# A nanobody against FAD assembly factor SdhE

The target was FAD assembly factor SdhE from Alcanivoracaceae.

Target sequence: MSLADLKRRYRWQCRRGASEVEVVLYGYLDHHFEQDSEANRALFPKLLECADVDMLEWFTARSEPQDLELRAYVRHILGLVSTPS

Starting nanobody, numbered sequentially along the chain: QVQLVESGGGSVQAGGSLRLSCVASGDTSSINIMGWFRQAPGKEREGVAALIRLFGSTYYADSVKGRFTVSLDNAKNTVYLQMNSLKPEDTALYYCAAGSWLIDEFLKTQPADYWGQGTQVTVSA

In silico complex, binder last:
């Protein structure tokens, strides 16, 4: 499966119940995913499996993932999408 | 590596206003939250105001809520603190801070990733 095909598949999964979550997921997927490391790209499906309410808290700086690998990934994503393109 | 440079401090009488500025330079891609802390002589450093860069959401310590406004000019990487209705208890060294720390921990003294040198604000009775 090509990286472009994978992005299209994941883009469908970025449709969520909270706009703040979608802004972060789409921002990362559309602008940063392809350029990111293979290790980080492999974490994206794990992130997509998380609950909307958890991601909302993470992306609005109310809490962090308990899993340390996911925590580092979330911090990484937020840094990338917070920078003007 | 990020550098933060504050300006705008000074002396003012109670009831007056001041506007602080903080310019961020360097690799700002590691910054999610920007904000202001203050430290009065003999007291612990405390959080004053914070802003999430992506959403523009703002958060304030109870003691300054309604009087202070934090804002961001993202194109200039500059965060501002508009301080109105100043009181003598607002007298402190004000620090710009940046990083990816949690908003709920903002009111506690937490290590930010980057700190400015501080700018003095003095409010006379």
């Amino acid at each position: 499966m090509s990286l472009a095909d994978l992005k299209r598949r994941y883009r469908w999964q970025c449709r969520r119940g909270a706009s703040e979550v979608e802004v972060v997921l789409y921002g990362y997927l559309d602008h940063h995913f392809e350029q990111d490391s293979e290790a980080n790209r492999a974490l994206f499906p794990k992130l997509l499996e998380c609950a909307d309410v958890d991601m909302l808290e993470w992306f609005t700086a109310r809490s962090e993932p308990q899993d340390l690998e996911l925590r580092a990934y979330v911090r990484h994503i937020l840094g990338l999408v917070s920078t003007p393109s | 590596q990020v550098q933060l440079v504050e300006s705008g401090g000074g002396s003012v009488q109670a009831g007056g206003s001041l506007r602080l500025s903080c310019v961020a330079s360097g690799d700002t891609s590691s910054i999610n939250i920007m904000g202001w802390f203050r430290q009065a002589p003999g007291k612990e450093r405390e959080g004053v105001a914070a802003l999430i860069r992506l959403f523009g959401s703002t958060y304030y310590a109870d003691s300054v809520k309604g009087r202070f406004t934090v804002s961001l000019d993202n194109a200039k990487n500059t965060v501002y603190l508009q301080m109105n209705s100043l009181k003598p208890e607002d007298t402190a060294l004000y620090y710009c801070a940046a990083g990816s720390w949690l908003i709920d921990e903002f009111l506690k003294t937490q290590p930010a990733d980057y700190w400015g040198q501080g700018t003095q604000v003095t409010v006379s009775a």

All structures and binding effects here were predicted by computation, and none was measured.

## CDR1 and its CDR2 neighbours

Design 1 replaced I with A at binder position 33, where isoleucine had grazed the target's A61. Predicted binding weakened relative to the incumbent, the best design so far, which was still the starting sequence. No reliable pose emerged. So small a contact hardly explained the loss, and I33 may instead have supported the binder's own loops.

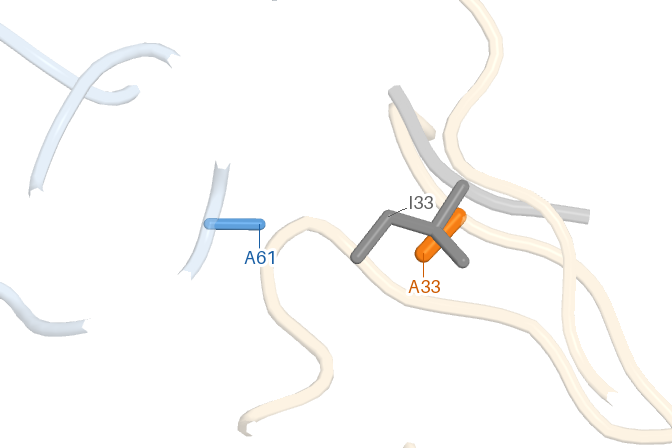
I to A at position 33 near target A61, with the old side chain gray, the new one orange and target residues blue. Only one of the repeated predictions is pictured each time, with dashes for its possible hydrogen bonds; some don't hold up in repeat predictions, and the text doesn't count them.

Design 2 combined I to V at position 31 with L to N at 54. I31 had brushed target S82, while L54 had rested against V23, V81 and S82. The predicted hold on the target was looser, and the pose was uncertain. A polar amide plausibly suited the valines less well than leucine, although the replacements were not separated.

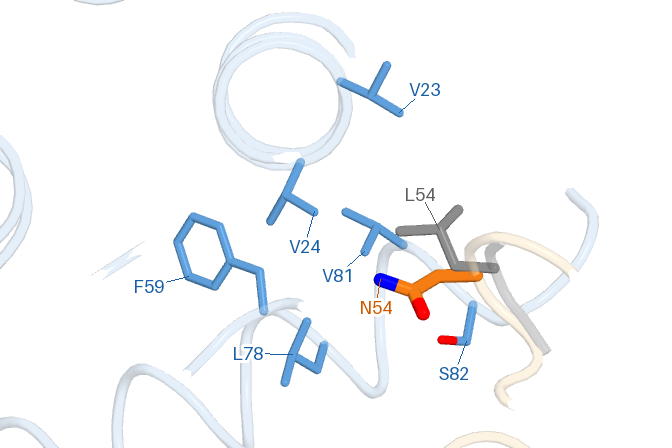
L to N at position 54, with target V23, V24, F59, L78, V81 and S82.

## CDR3 and the target's 61–64 loop

Design 3 changed W to G at position 101 and L to I at 102. W101 had barely reached target A61, and L102 had lain against S63 and E64. The complex was predicted to form far more readily, and this became the incumbent.

G101 skimmed target A61, E64 and R75, and I102 added R62 to its partners. In the binder's CDR2, F55 gained target T60 while L54 lost S82. Shedding a bulky, little-used ring may have let CDR3 settle, but either replacement could have contributed.

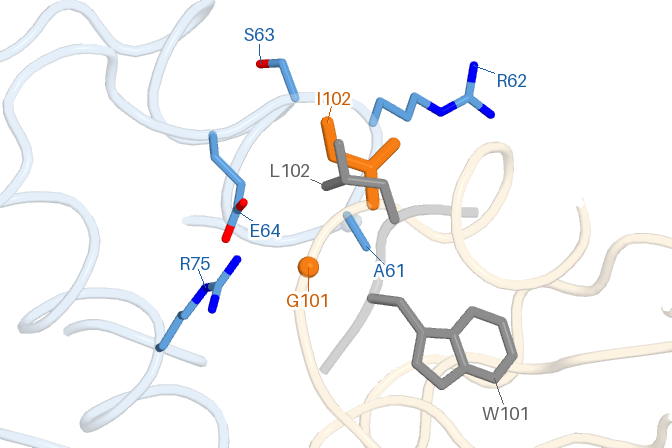
W to G at position 101 and L to I at 102, with target A61, R62, S63, E64 and R75.

## CDR2 and CDR1 across the target's helices and tail

Design 4 replaced R with H at position 53 and F with D at 55. R53 had packed against target S82 and hydrogen-bonded to its backbone, and F55 had covered E20, V23, V24 and T60. The variant was predicted to be far looser than the incumbent, with no dependable pose. Aspartate probably brought an unwelcome charge to a largely nonpolar patch beside target E20, and histidine may have lacked arginine's reach.

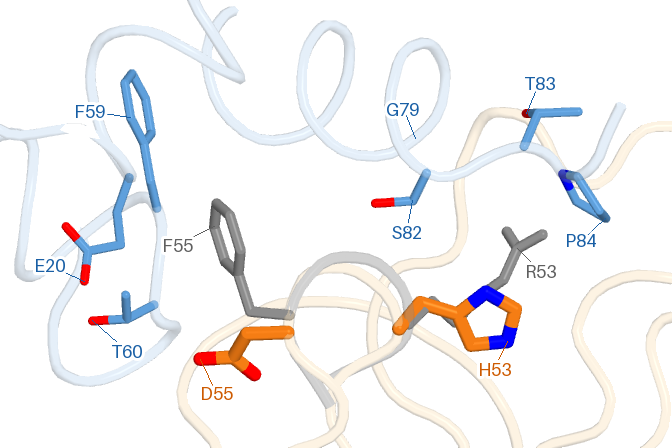
R to H at position 53 and F to D at 55, with target E20, F59, T60, G79, S82, T83 and P84.

Design 5 changed S to L at position 29, where serine had sat against target L80. This variant bound less tightly in the prediction. L29 kept that contact and reached target T83, and the binder's L54 regained S82. The added contacts left the loss unexplained.

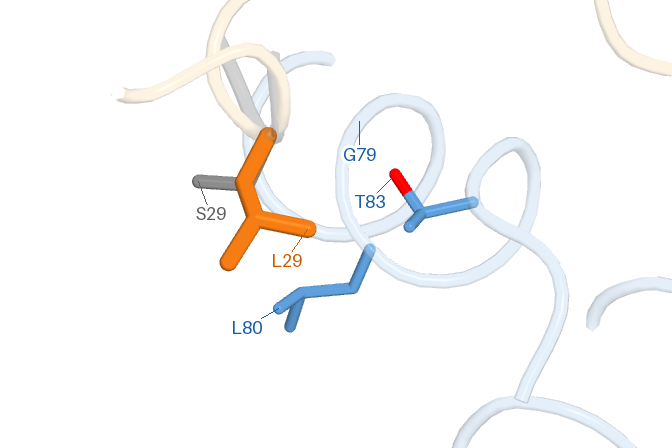
S to L at position 29, with target G79, L80 and T83.

Design 6 paired I to V at position 52 with R to S at 53. I52 had packed against target T60 and A61, and R53 had held S82. The edited binder was expected to bind less strongly. V52 kept only A61, S53 merely grazed S82, and the binder's framework residue N74 lost both its hydrogen bond to the S82 backbone and its contact with P84. A weakened grip on the target's tail was a plausible cause.

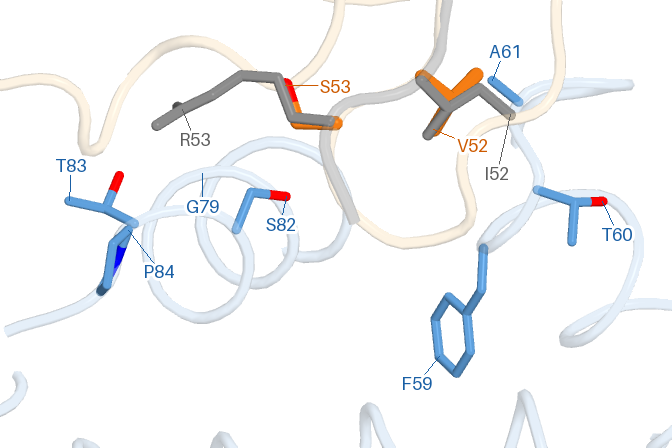
I to V at position 52 and R to S at 53, with target F59, T60, A61, G79, S82, T83 and P84.

Design 7 made one replacement, I to T at position 52, again the residue against target T60 and A61. Predicted binding improved, and T52 was carried forward. Threonine touched both residues only lightly, so the contacts did not account for the gain. Tight packing here appeared dispensable.

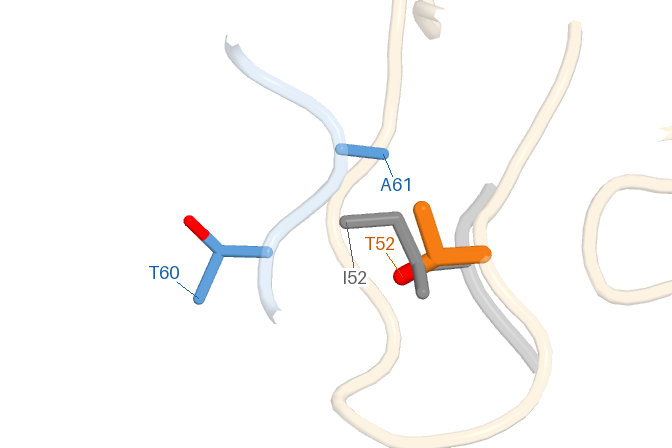
I to T at position 52, with target T60 and A61.

Design 8 introduced I to A at position 33 into the new incumbent, where I33 still only grazed target A61. The predicted hold became far looser, again without a trustworthy pose. Losses in both backgrounds strengthened the inference that I33 had a structural role.

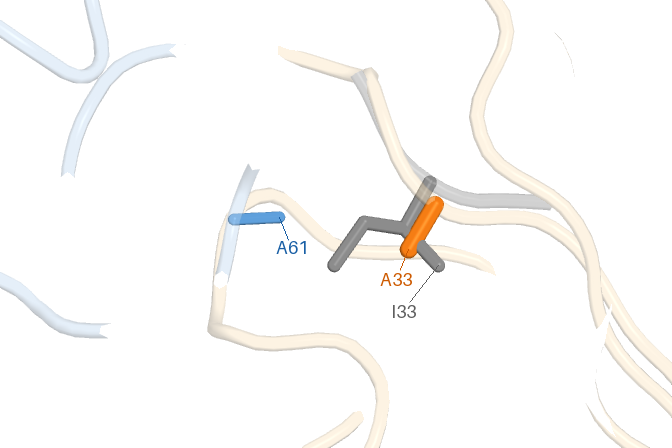
I to A at position 33, with target A61.

Design 9 changed T to N at position 28 and F to R at 55. T28 had hydrogen-bonded to target T83, and F55 had spanned E20, V23, V24, F59 and T60. The complex was predicted to form far less readily. N28 only brushed G79 and T83, and R55 retained E20 alone. As in design 4, a charged side chain seemed a poor substitute for the ring, though the lost hydrogen bond may also have mattered.

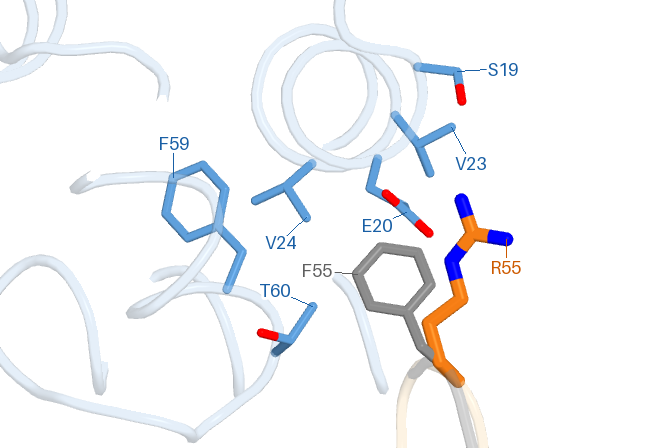
F to R at position 55, with target S19, E20, V23, V24, F59 and T60.

## The surface around target R75 and L78

Design 10 replaced N with D at position 32 and S with R at 100. N32 had leaned on target L78, and S100 on R75. The model rated it far looser than the incumbent. R100 kept its contact with R75 and hydrogen-bonded to that residue's backbone, but D32 barely met L78 and G79, and the binder's R53 stopped packing against S82. A carboxylate beside leucine and one arginine beside another could each have been costly.

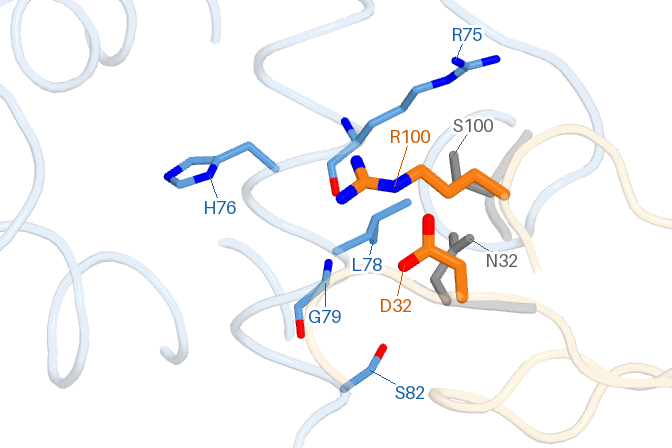
N to D at position 32 and S to R at 100, with target R75, H76, L78, G79 and S82.

Design 11 combined L to I at position 54 with G to Y at 101. L54 had contacted target V81, and G101 had skimmed A61, E64 and R75. This variant bound far less tightly in the prediction.

I54 reached target V24, L78, V81 and S82, and Y101 pressed against E64 and R75. However, the binder's N32, S100 and I102 lost their packing against L78, R75 and R62, respectively. The new ring may have displaced its neighbours.

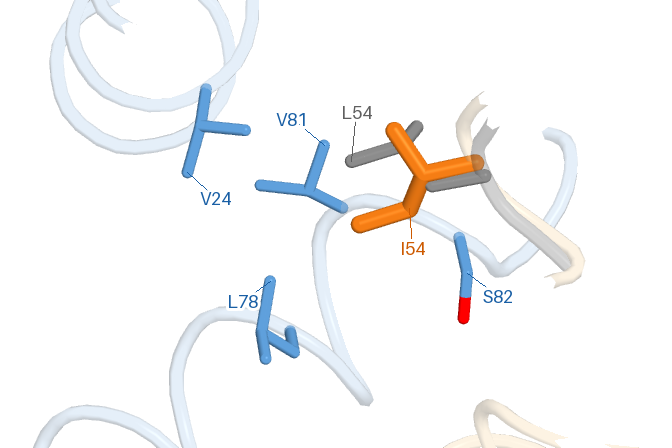
L to I at position 54, with target V24, L78, V81 and S82.

Design 12 changed S to G at position 100 and I to H at 103. S100 had rested on target R75, and I103 had formed a backbone-to-backbone hydrogen bond with A61. The binder was expected to bind far less strongly. G100 hardly touched R75, H103 traded the hydrogen bond for contact with E64, and the binder's F55 lost F59. Since a backbone bond depends on loop geometry, CDR3 had probably shifted.

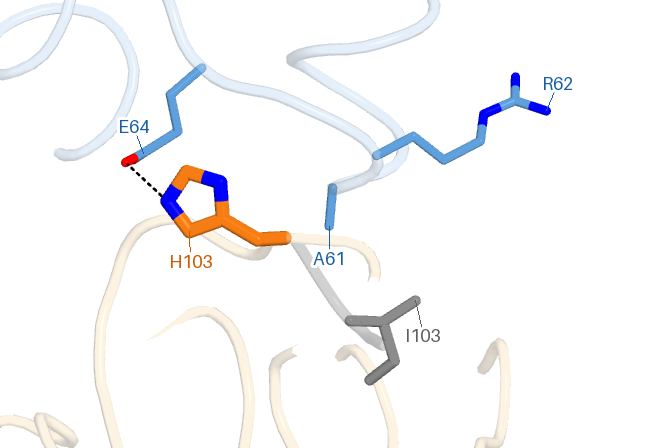
I to H at position 103, with target A61, R62 and E64 and the old binder laid onto the new pose.

Design 13 replaced N with Y at position 32 and D with E at 104. N32 had packed against target L78. D104, initially salt-bridged to target R62, no longer had a steady partner. Predicted binding improved, and both replacements entered the incumbent.

Y32 lay against both R75 and L78, while E104 made no stable contact. The binder's T28 gained a backbone hydrogen bond to target T83, and R53 bonded to the S82 backbone. An aromatic ring suits both leucine and arginine, making tyrosine the likelier contributor, though it was not tested alone.

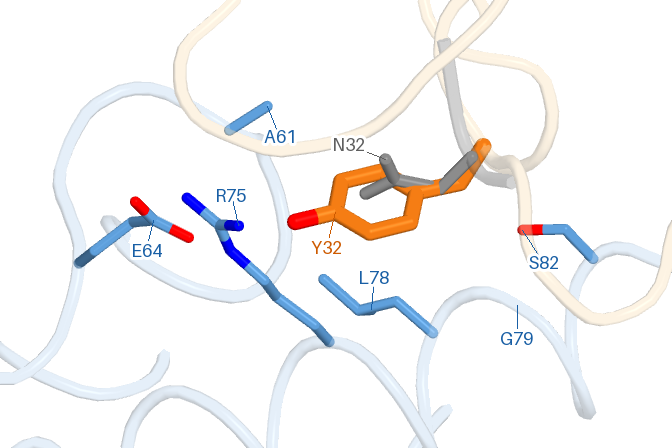
N to Y at position 32, with target A61, E64, R75, L78, G79 and S82.

Design 14 changed G back to W at position 101, where glycine had lightly touched target A61, E64 and R75. The predicted hold was looser. W101 packed against E64, R75 and L78. The binder's Y32 left R75 for A61 and a hydrogen bond to the F59 backbone, while T28 and R53 lost their bonds to the target's tail. Consistent with designs 3 and 11, bulk at 101 seemed to disturb contacts elsewhere.

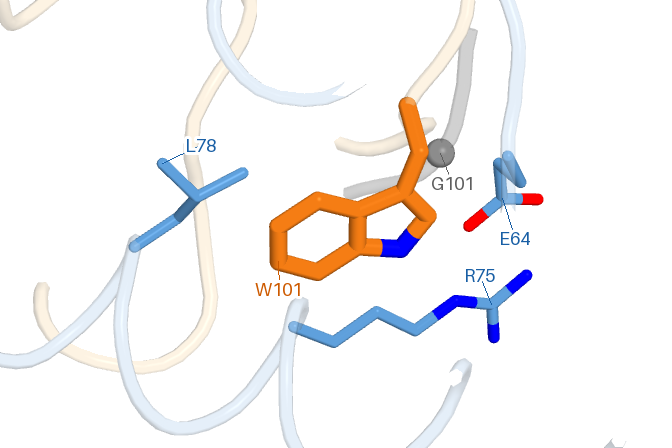
G to W at position 101, with target E64, R75 and L78.

## Position 28 and the target's tail

Design 15 paired T to S at position 28 with T to L at 52. T28 had made a backbone hydrogen bond to target T83, and T52 had grazed T60 and A61. The complex was predicted to form about as readily, so the incumbent stayed. S28 preserved the bond, suggesting that threonine's methyl group was unnecessary. L52 packed against T60, while the binder's F55 lost F59.

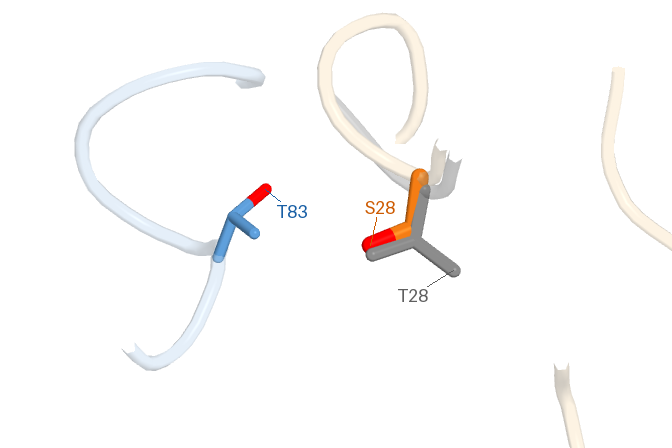
T to S at position 28, with target T83.

Design 16 changed T to I at position 28 and Y to R at 32. T28 had bonded to target T83, and Y32 had covered R75 and L78. The variant was predicted to be far looser than the incumbent.

I28 had no steady contact. R32 kept L78 and hydrogen-bonded to the R75 backbone, but the binder's R53 and N74 both released target S82. Losing the tail, and perhaps repulsion between arginines, offered likely explanations.

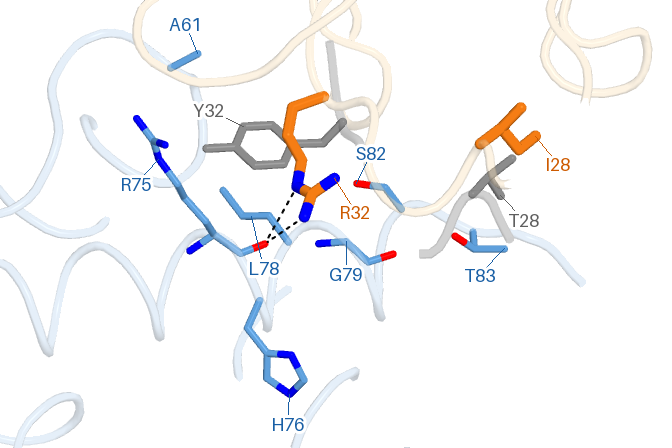
T to I at position 28 and Y to R at 32, with target A61, R75, H76, L78, G79, S82 and T83.

## The whole interface

Design 13 was the best overall, carrying Y32, T52, G101, I102 and E104. It had a confidently modelled interface and far better predicted binding than the start.

Its sequence was: QVQLVESGGGSVQAGGSLRLSCVASGDTSSIYIMGWFRQAPGKEREGVAALTRLFGSTYYADSVKGRFTVSLDNAKNTVYLQMNSLKPEDTALYYCAAGSGIIEEFLKTQPADYWGQGTQVTVSA

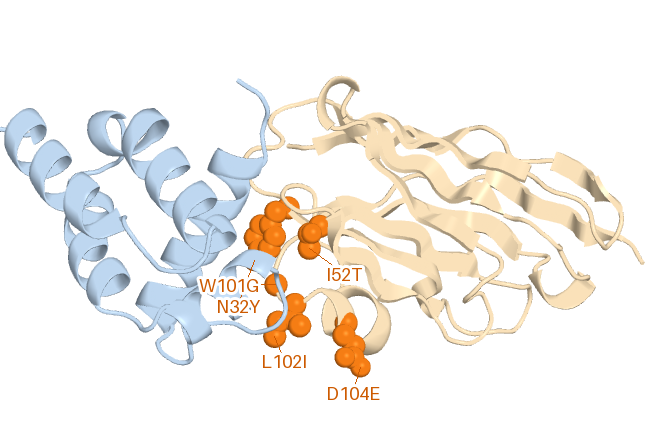
The final complex, with the target pale blue, the binder pale orange and side chains differing from the start as orange spheres.

The predictions favored nonpolar and aromatic side chains against the target's helices: binder F55 over E20, V23, V24, F59 and T60, L54 against V81, and Y32 across R75 and L78. Along the target's tail, they favored hydrogen bonds from a small threonine or serine at 28 to T83, and from R53 and N74 to the S82 backbone.

In CDR3, the favored arrangement was S100 against target R75, glycine at 101, I102 along R62, S63 and E64, and I103 bonded to the A61 backbone. Isoleucine at 33 and threonine at 52 were preferred despite their light contacts.

The models argued against alanine at 33, leucine at 29 and large rings at 101. Charges at 32 or 55 and shorter side chains at 53 also looked unfavorable, though these appeared only in paired replacements. Extra contacts were a poor guide to predicted binding, especially when they came at the expense of existing ones.